Nanobody variants against the B5 domain of phenylalanine–tRNA ligase

The target was the B5 domain of the phenylalanine–tRNA ligase beta subunit from Mycoplasmopsis pulmonis.

Target sequence: DKKESFNFVWEDLNKFLNTDVKKMPHFNRVLKSLNILGFEFKDNKVYLPTYRHDIEHVQDILEEFLRFYGYENLVF

Starting nanobody, numbered sequentially rather than by an antibody scheme: QLQLVESGGGLVQAGGSLRLSCTASGSTWSMGWFRQGPGKEREFVAVIFVRRGKAYYVDSVKGRFTISRDNAKNTLYLQMNSLKSEDTAVYYCAARTLEDLEQGYWGKGTRVTVSS

Modelled complex:
């Protein structure tokens, strides 16, 4: 089955976290966790697991990232 | 410009309960509560993401605090039960709108004092 995708770069999350997300401690561990769940990040896009129809926006990716990293890092 | 107005703070005995409210002047994408205790940095308490309806909490309040939202009133609530002195803080409402995901908005805060 074809994965759904939308435009995404990790820098899209920087404002929600007030830091360069790719330089955060444990970023690679969280990325690996997301990859295991079926997310792919390539070509300035995110490709979603075929069973995830609830993910439509960058903020949804933020929610998934923070599930592994910790919500205490969220800023406004 | 989104406006956020908190209410419900006050003085309460340890073990007691309070419910905080935050009314937004328009539609929001996400809303949350942060707090700043005496001599401390502002810290995350809870967030609700409106689109998917999921709520997340800092570990120290899990089981005691419940975040919820009344969509018809654009109002965010924080039900705080089994309050402890360490919960003493100014509580801030924060939100982002669907129209401008780049900009966060903050209320002025409501003070909660938990006495022994």
């Amino acid at each position: 089955d074809k994965k759904e995708s939308f435009n995404f770069v990790w820098e899209d999350l920087n404002k929600f976290l007030n830091t360069d997300v790719k330089k955060m401690p444990h970023f690679n561990r969280v990325l690996k966790s997301l990859n295991i769940l079926g997310f792919e990040f390539k070509d300035n896009k995110v490709y979603l697991p075929t069973y995830r129809h609830d993910i439509e926006h960058v903020q949804d990716i933020l929610e998934e990232f923070l599930r592994f990293y910790g919500y205490e890092n969220l800023v406004f | 410009q989104l406006q956020l107005v908190e209410s419900g703070g006050g003085l309460v005995q340890a073990g007691g309960s309070l419910r905080l409210s935050c009314t937004a002047s328009g539609s929001t994408w996400s809303m949350g509560w942060f707090r700043q205790g005496p001599g401390k940095e502002r810290e995350f308490v809870a967030v609700i993401f409106v689109r998917r309806g999921k709520a997340y909490y800092v570990d120290s309040v899990k089981g005691r605090f419940t975040i919820s939202r009344d969509n018809a009133k654009n109002t965010l609530y924080l039900q705080m039960n089994s309050l402890k002195s360490e919960d003493t803080a100014v509580y801030y409402c924060a939100a982002r709108t669907l129209e401008d995901l780049e900009q966060g908005y903050w209320g002025k805060g409501t003070r909660v004092t938990v006495s022994s």

Nothing here was measured; every structure and outcome is a computed prediction.

1. Mutation: Y56R | predicted binding: weakened relative to the starting design. Binder Tyr56 had rested against target Tyr71 and hydrogen-bonded to it. The arginine variant could not be placed reliably on the target, so losing that aromatic pairing was only a possible cause. The start remained the working design.

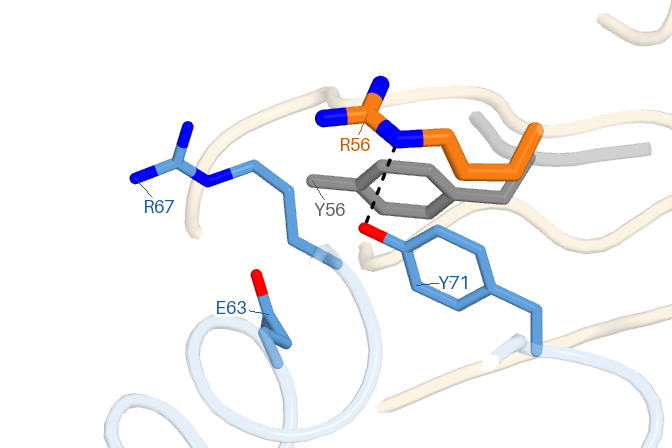
Y56R, with the old side chain gray, the new one orange, and target Glu63, Arg67 and Tyr71 blue. These views use one predicted model apiece and draw its polar contacts as dashes; the text goes by what most predictions agree on, which may be fewer bonds.

2. Looked at S30I+K54R. Predicted call: enhanced binding. Binder Ser30 had hydrogen-bonded to target Gln59, whereas Ile30 lay against target Leu74 and Phe76. Binder Lys54 had grazed target Glu63, and Arg54 sat near the like charges of target Arg52 and Arg67. The added hydrophobic contact seemed the likelier benefit, but neither mutation was tested alone. This variant became the working design.

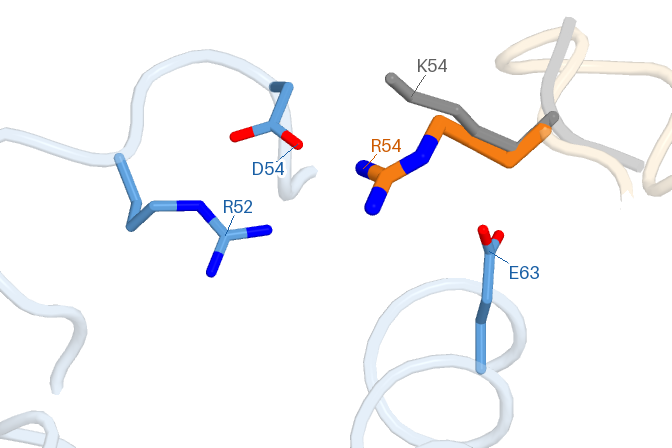
K54R beside target Arg52, Asp54 and Glu63.

3. Carrying R51S+R52S, the binder was predicted to bind far worse than the working design. Its Arg51 had formed salt bridges with target Glu56 and Asp60, and its Arg52 with Asp54, Asp60 and Glu63. Ser51 held no lasting contact, and Ser52 made only a hydrogen bond to Glu63. The binder shifted and its Arg54 paired with target Asp54 and Asp60, apparently too little to replace two long, positive side chains on this acidic patch. The pair was dropped.

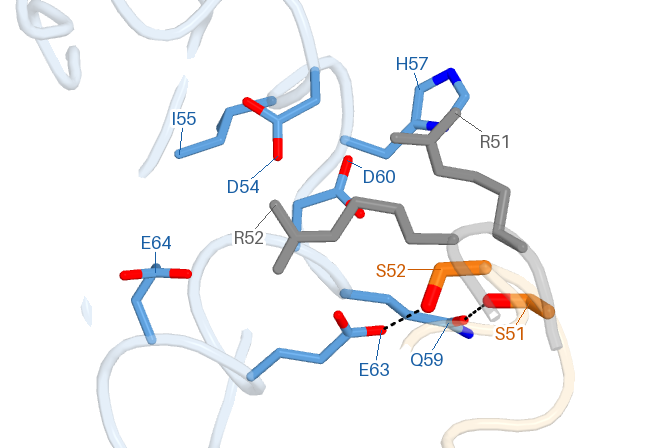
R51S+R52S with target residues including Asp54, Asp60, Glu63 and Glu64.

4. Mutations: Y56F+R96D | predicted binding: weakened relative to the working design. Binder Phe56 still met target Tyr71 but lacked the hydroxyl for a hydrogen bond. Binder Asp96 kept the arginine's contact with target Phe76 while losing Phe16 and the hydrogen bond to the Val75 backbone. Binder Glu102 also left target Lys15. Either mutation could have been responsible, and neither was kept.

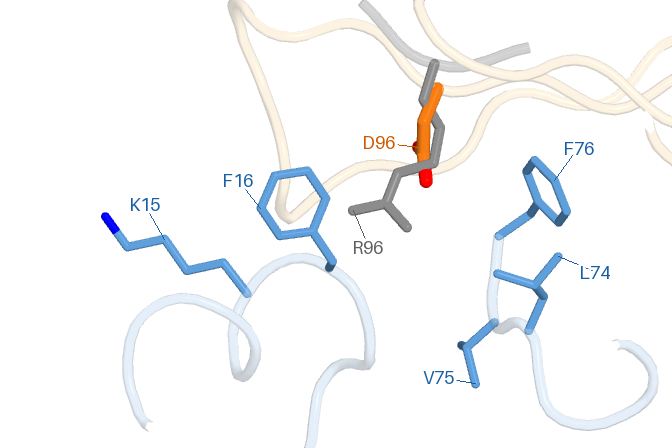
R96D among target Lys15, Phe16, Val75 and Phe76.

5. Looked at R51H. Predicted call: reduced binding. Binder Arg51 had bridged to target Glu56 and Asp60 and hydrogen-bonded to the Asp54 backbone; histidine only brushed His57 and Asp60. Being shorter and mostly neutral, it probably suited the acidic patch less well, despite new bonds from binder Arg54 to target Asp54 and binder Trp106 to the target Phe76 backbone. Arg51 stayed.

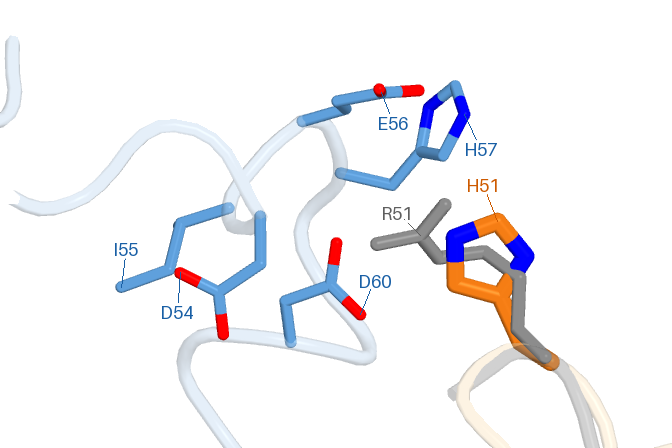
R51H near target Asp54, Glu56, His57 and Asp60.

6. Carrying R96K, the binder was expected to bind better than the working design. Lys96 preserved the hydrogen bond to the target Val75 backbone and the contact with Phe76, though not with Phe16. Elsewhere, binder Arg52 gained a hydrogen bond to the target Asp60 backbone, and binder Arg54 a salt bridge with target Asp54. The benefit may therefore have been indirect. Lys96 was carried forward.

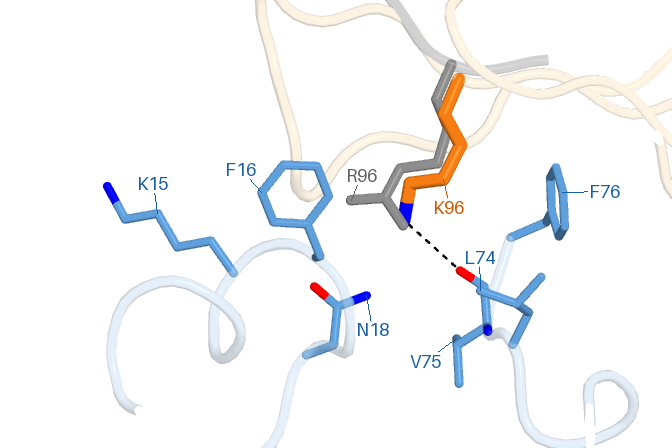
R96K with target Phe16, Val75, Phe76 and their neighbours.

7. Mutations: W29L+Y56H | predicted binding: improved relative to the working design. Binder Leu29 kept the tryptophan's contacts with target Phe16 and Gln59 but gave up Leu62. Binder His56, like the tyrosine, touched and hydrogen-bonded to target Glu63 and Tyr71. Binder Ile30 and Lys96 now reached Phe16, and binder Phe49 reached Leu62. Smaller side chains may have let their neighbours settle closer, though the two effects were not separated. Both mutations joined the working design.

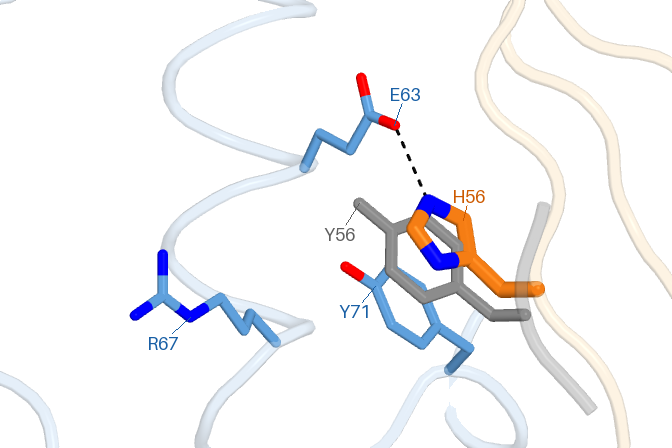
Y56H facing target Glu63, Arg67 and Tyr71.

8. Looked at H56Y+K96R. Predicted call: little change in binding. Binder Tyr56 lacked the histidine's hydrogen bond to target Tyr71, while Arg96 added one to the target Lys15 backbone. Binder Leu101 and Glu102 lost contact with target Phe16 and Lys15, respectively. Gains and losses may have cancelled, suggesting that lysine's earlier advantage depended on its surroundings. The working design kept His56 and Lys96.

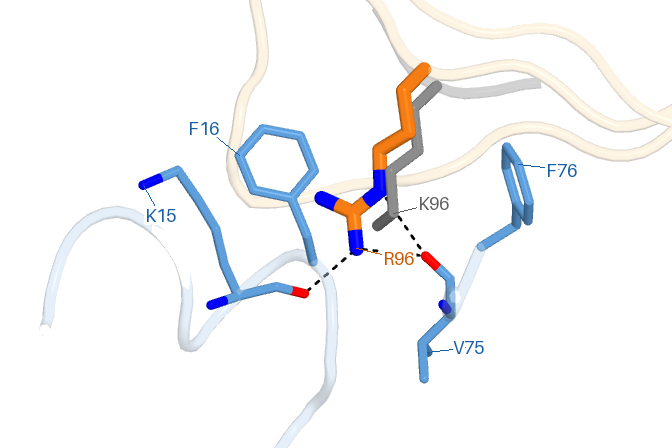
K96R alongside target Lys15, Phe16, Val75 and Phe76.

9. Carrying R52Y+A95F, the binder was computed to bind far worse than the working design. Its Arg52 had formed salt bridges with target Asp54, Asp60, Glu63 and Glu64; tyrosine merely leaned on Asp54 and hydrogen-bonded to Glu56. Binder position 95 scarcely reached target Phe76 with either side chain. Lost charge pairing was a plausible cause, even with binder Arg54 picking up Asp60 and Glu63, but the bulk of Phe95 could also have mattered. The variant was set aside.

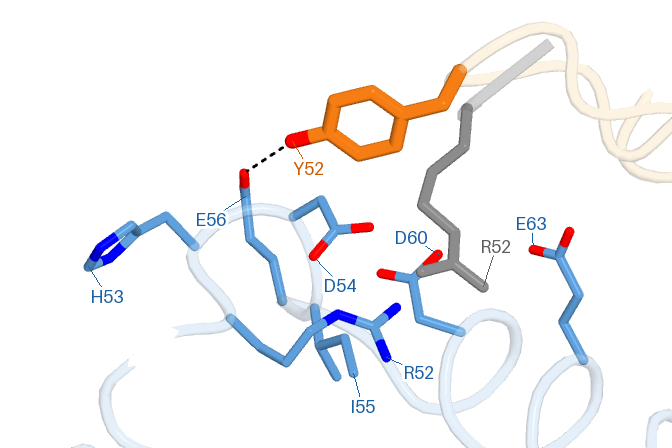
R52Y amid target residues including Asp54, Glu56, Asp60 and Glu63.

10. Mutations: I30L+R51S | predicted binding: greatly weakened relative to the working design. Binder Leu30 met target Phe16, Leu74 and Phe76 just as isoleucine had. Ser51 lost all of the arginine's contacts, including the bridges to target Glu56 and Asp60, and binder Arg52 lost its bridge to Glu64. This pointed toward position 51, consistent with R51H, without excluding a cost from Leu30. Neither mutation was retained.

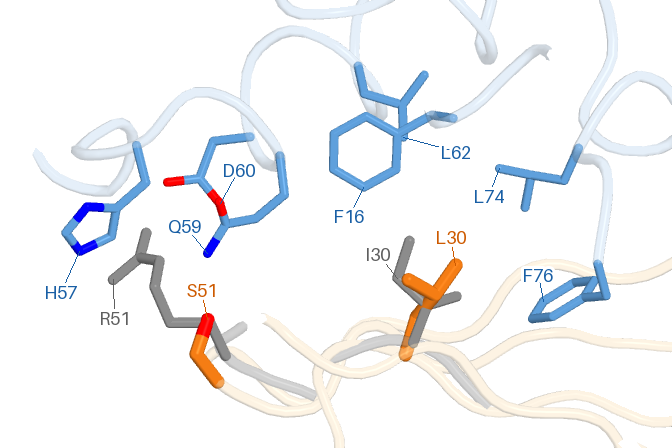
I30L+R51S with target Phe16, His57, Asp60, Leu74 and Phe76 among the residues drawn.

11. Looked at F49L+R52H. Predicted call: sharply reduced binding. Binder Phe49 had nestled against target Leu62, Glu63, Tyr71 and Leu74, while binder Arg52 had engaged four acidic side chains. The variant gave no dependable bound structure, so its contacts could not be read. Removing an aromatic ring and a charge together may have undermined both hydrophobic and ionic contacts. The working design stood.

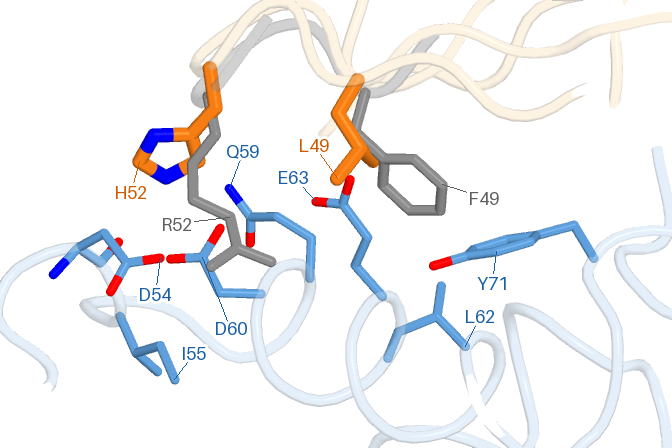
F49L+R52H laid onto the earlier design's pose, near target Asp54, Asp60, Leu62, Glu63 and Tyr71.

12. Carrying G104F, the binder was predicted to bind worse than the working design. Gly104 had hardly reached target Phe76, whereas phenylalanine pressed against Leu74, Val75 and Phe76. However, binder Leu29, Ile30 and Arg54 lost contact with target Gln59, Phe76 and Glu63, respectively. The ring seemed to gain its contacts at the expense of the existing fit, and it was not adopted.

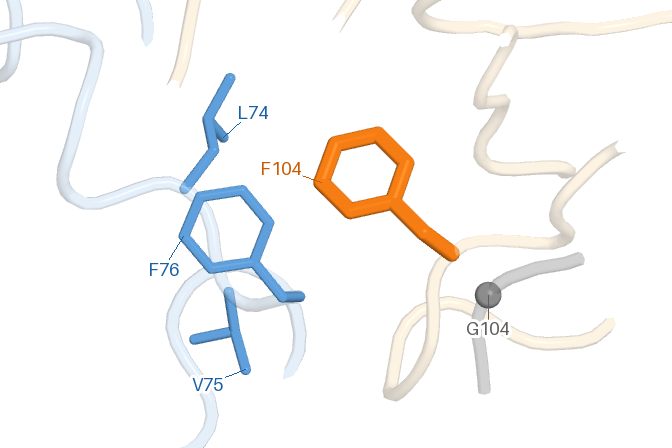
G104F next to target Leu74, Val75 and Phe76.

13. Mutations: E102G+G104E | predicted binding: weakened relative to the working design. Binder Glu102 had lain against target Lys15, which glycine only skimmed. Glu104 made fuller contact with target Phe76 than glycine had, and binder Val47 lost target Tyr71. Removing an acid near a lysine or placing one beside a hydrophobic ring could each have been costly. Both mutations were discarded.

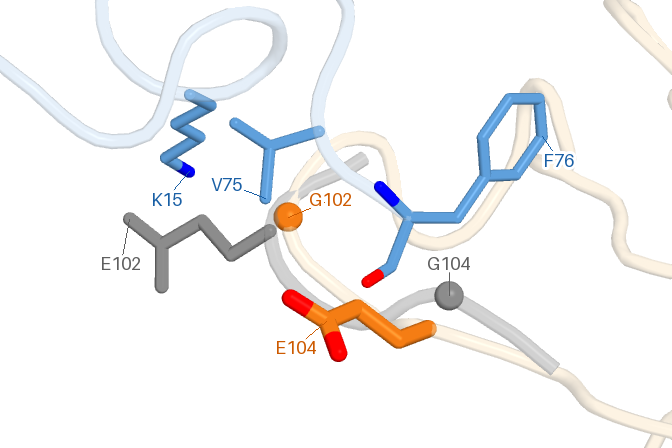
E102G+G104E with target Lys15, Val75 and Phe76.

14. Looked at A95V. Predicted call: essentially no effect on binding. Alanine and valine alike made only glancing contact with target Phe76, so the added bulk apparently had little to act on. Binder Val47 lost target Tyr71 again, this time without evident cost. Ala95 remained.

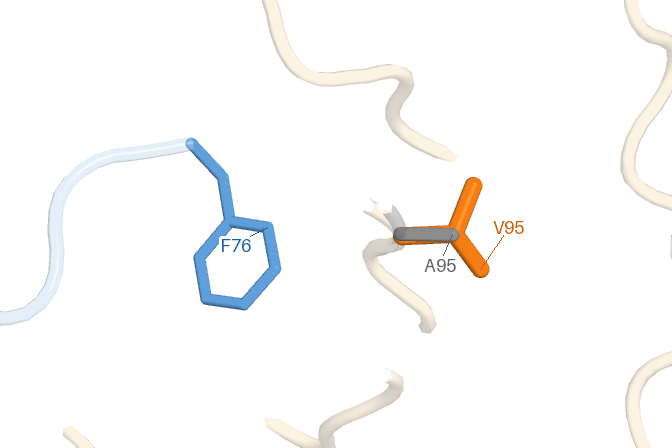
A95V and target Phe76.

15. Carrying L101E, the binder was expected to bind much like the working design. Glutamate retained the leucine's contacts with target Lys15 and Phe16 and added a salt bridge to Lys15, while binder Arg54 lost contact with target Glu63. The new bridge may only have repaid the cost of stripping water from the charges. Leu101 stayed.

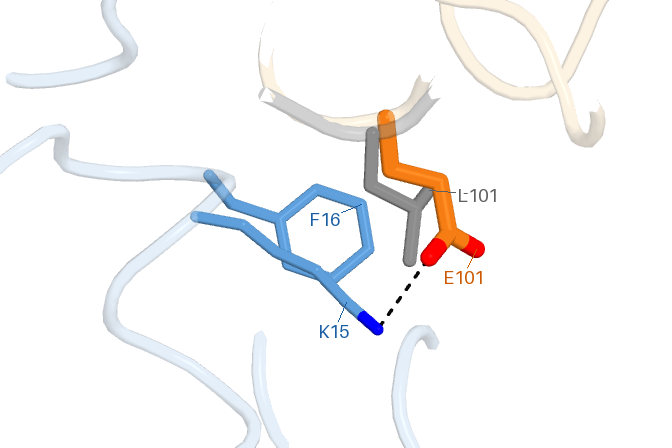
L101E beside target Lys15 and Phe16.

16. Mutations: R51N+R52W | predicted binding: greatly weakened relative to the working design. The salt bridges of both binder arginines vanished: Asn51 found no stable partner, and Trp52 lay against target His57 and Gln59. Binder Leu29, Ile30 and Phe49 also lost target Gln59, Leu74 and Tyr71, respectively. Binder Arg54 bridged to target Asp60 and Glu63, but neither that nor aromatic bulk appeared to replace the missing charges. The variant was not kept.

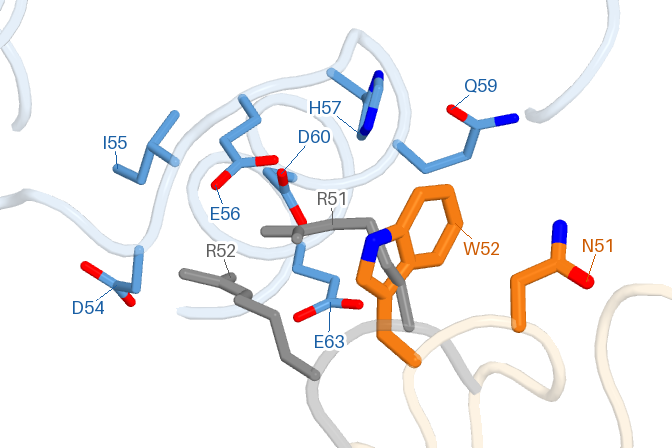
R51N+R52W near target Asp54, Glu56, His57, Gln59, Asp60 and Glu63.

The best design overall was variant 7, carrying W29L+S30I+K54R+Y56H+R96K. It was predicted to bind far better than the start, with a confidently modelled interface.

Final sequence: QLQLVESGGGLVQAGGSLRLSCTASGSTLIMGWFRQGPGKEREFVAVIFVRRGRAHYVDSVKGRFTISRDNAKNTLYLQMNSLKSEDTAVYYCAAKTLEDLEQGYWGKGTRVTVSS

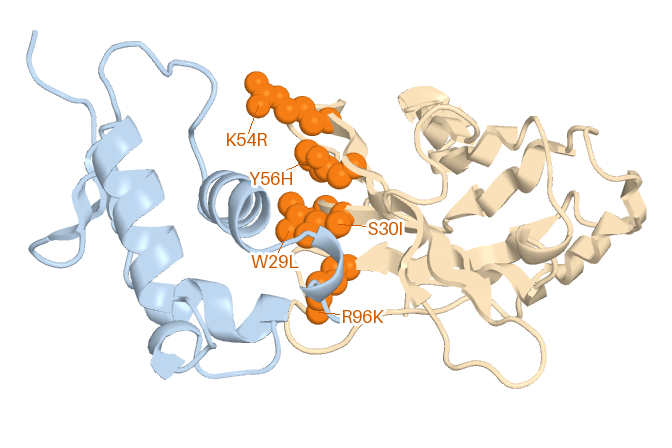
The whole final complex, with the target pale blue, the binder pale orange, and side chains that differ from the start as orange spheres.

The predictions favored long, positive side chains against the target's acidic patch of Asp54, Glu56, Asp60, Glu63 and Glu64. Binder Arg51 and Arg52 supplied them, supported by Arg54. Every variant lacking either of the first two fared worse, although only position 51 was changed alone.

They also favored hydrophobic cover for target Phe16, Leu62, Tyr71, Leu74 and Phe76. This came from aliphatic side chains at binder positions 29, 30, 47 and 94 and aromatic rings at 34, 44, 49 and 106. Binder position 56 suited a hydrogen-bonding ring, histidine or tyrosine, and position 96 suited lysine or arginine reaching the target Val75 backbone. Valine at 95 and glutamate at 101 were tolerated without gain.

The predictions argued against neutral replacements at binder positions 51 and 52, arginine at 56 and added bulk at 104. On the weaker evidence of paired mutations, they also disfavored leucine at 49, aspartate at 96 and glycine at 102.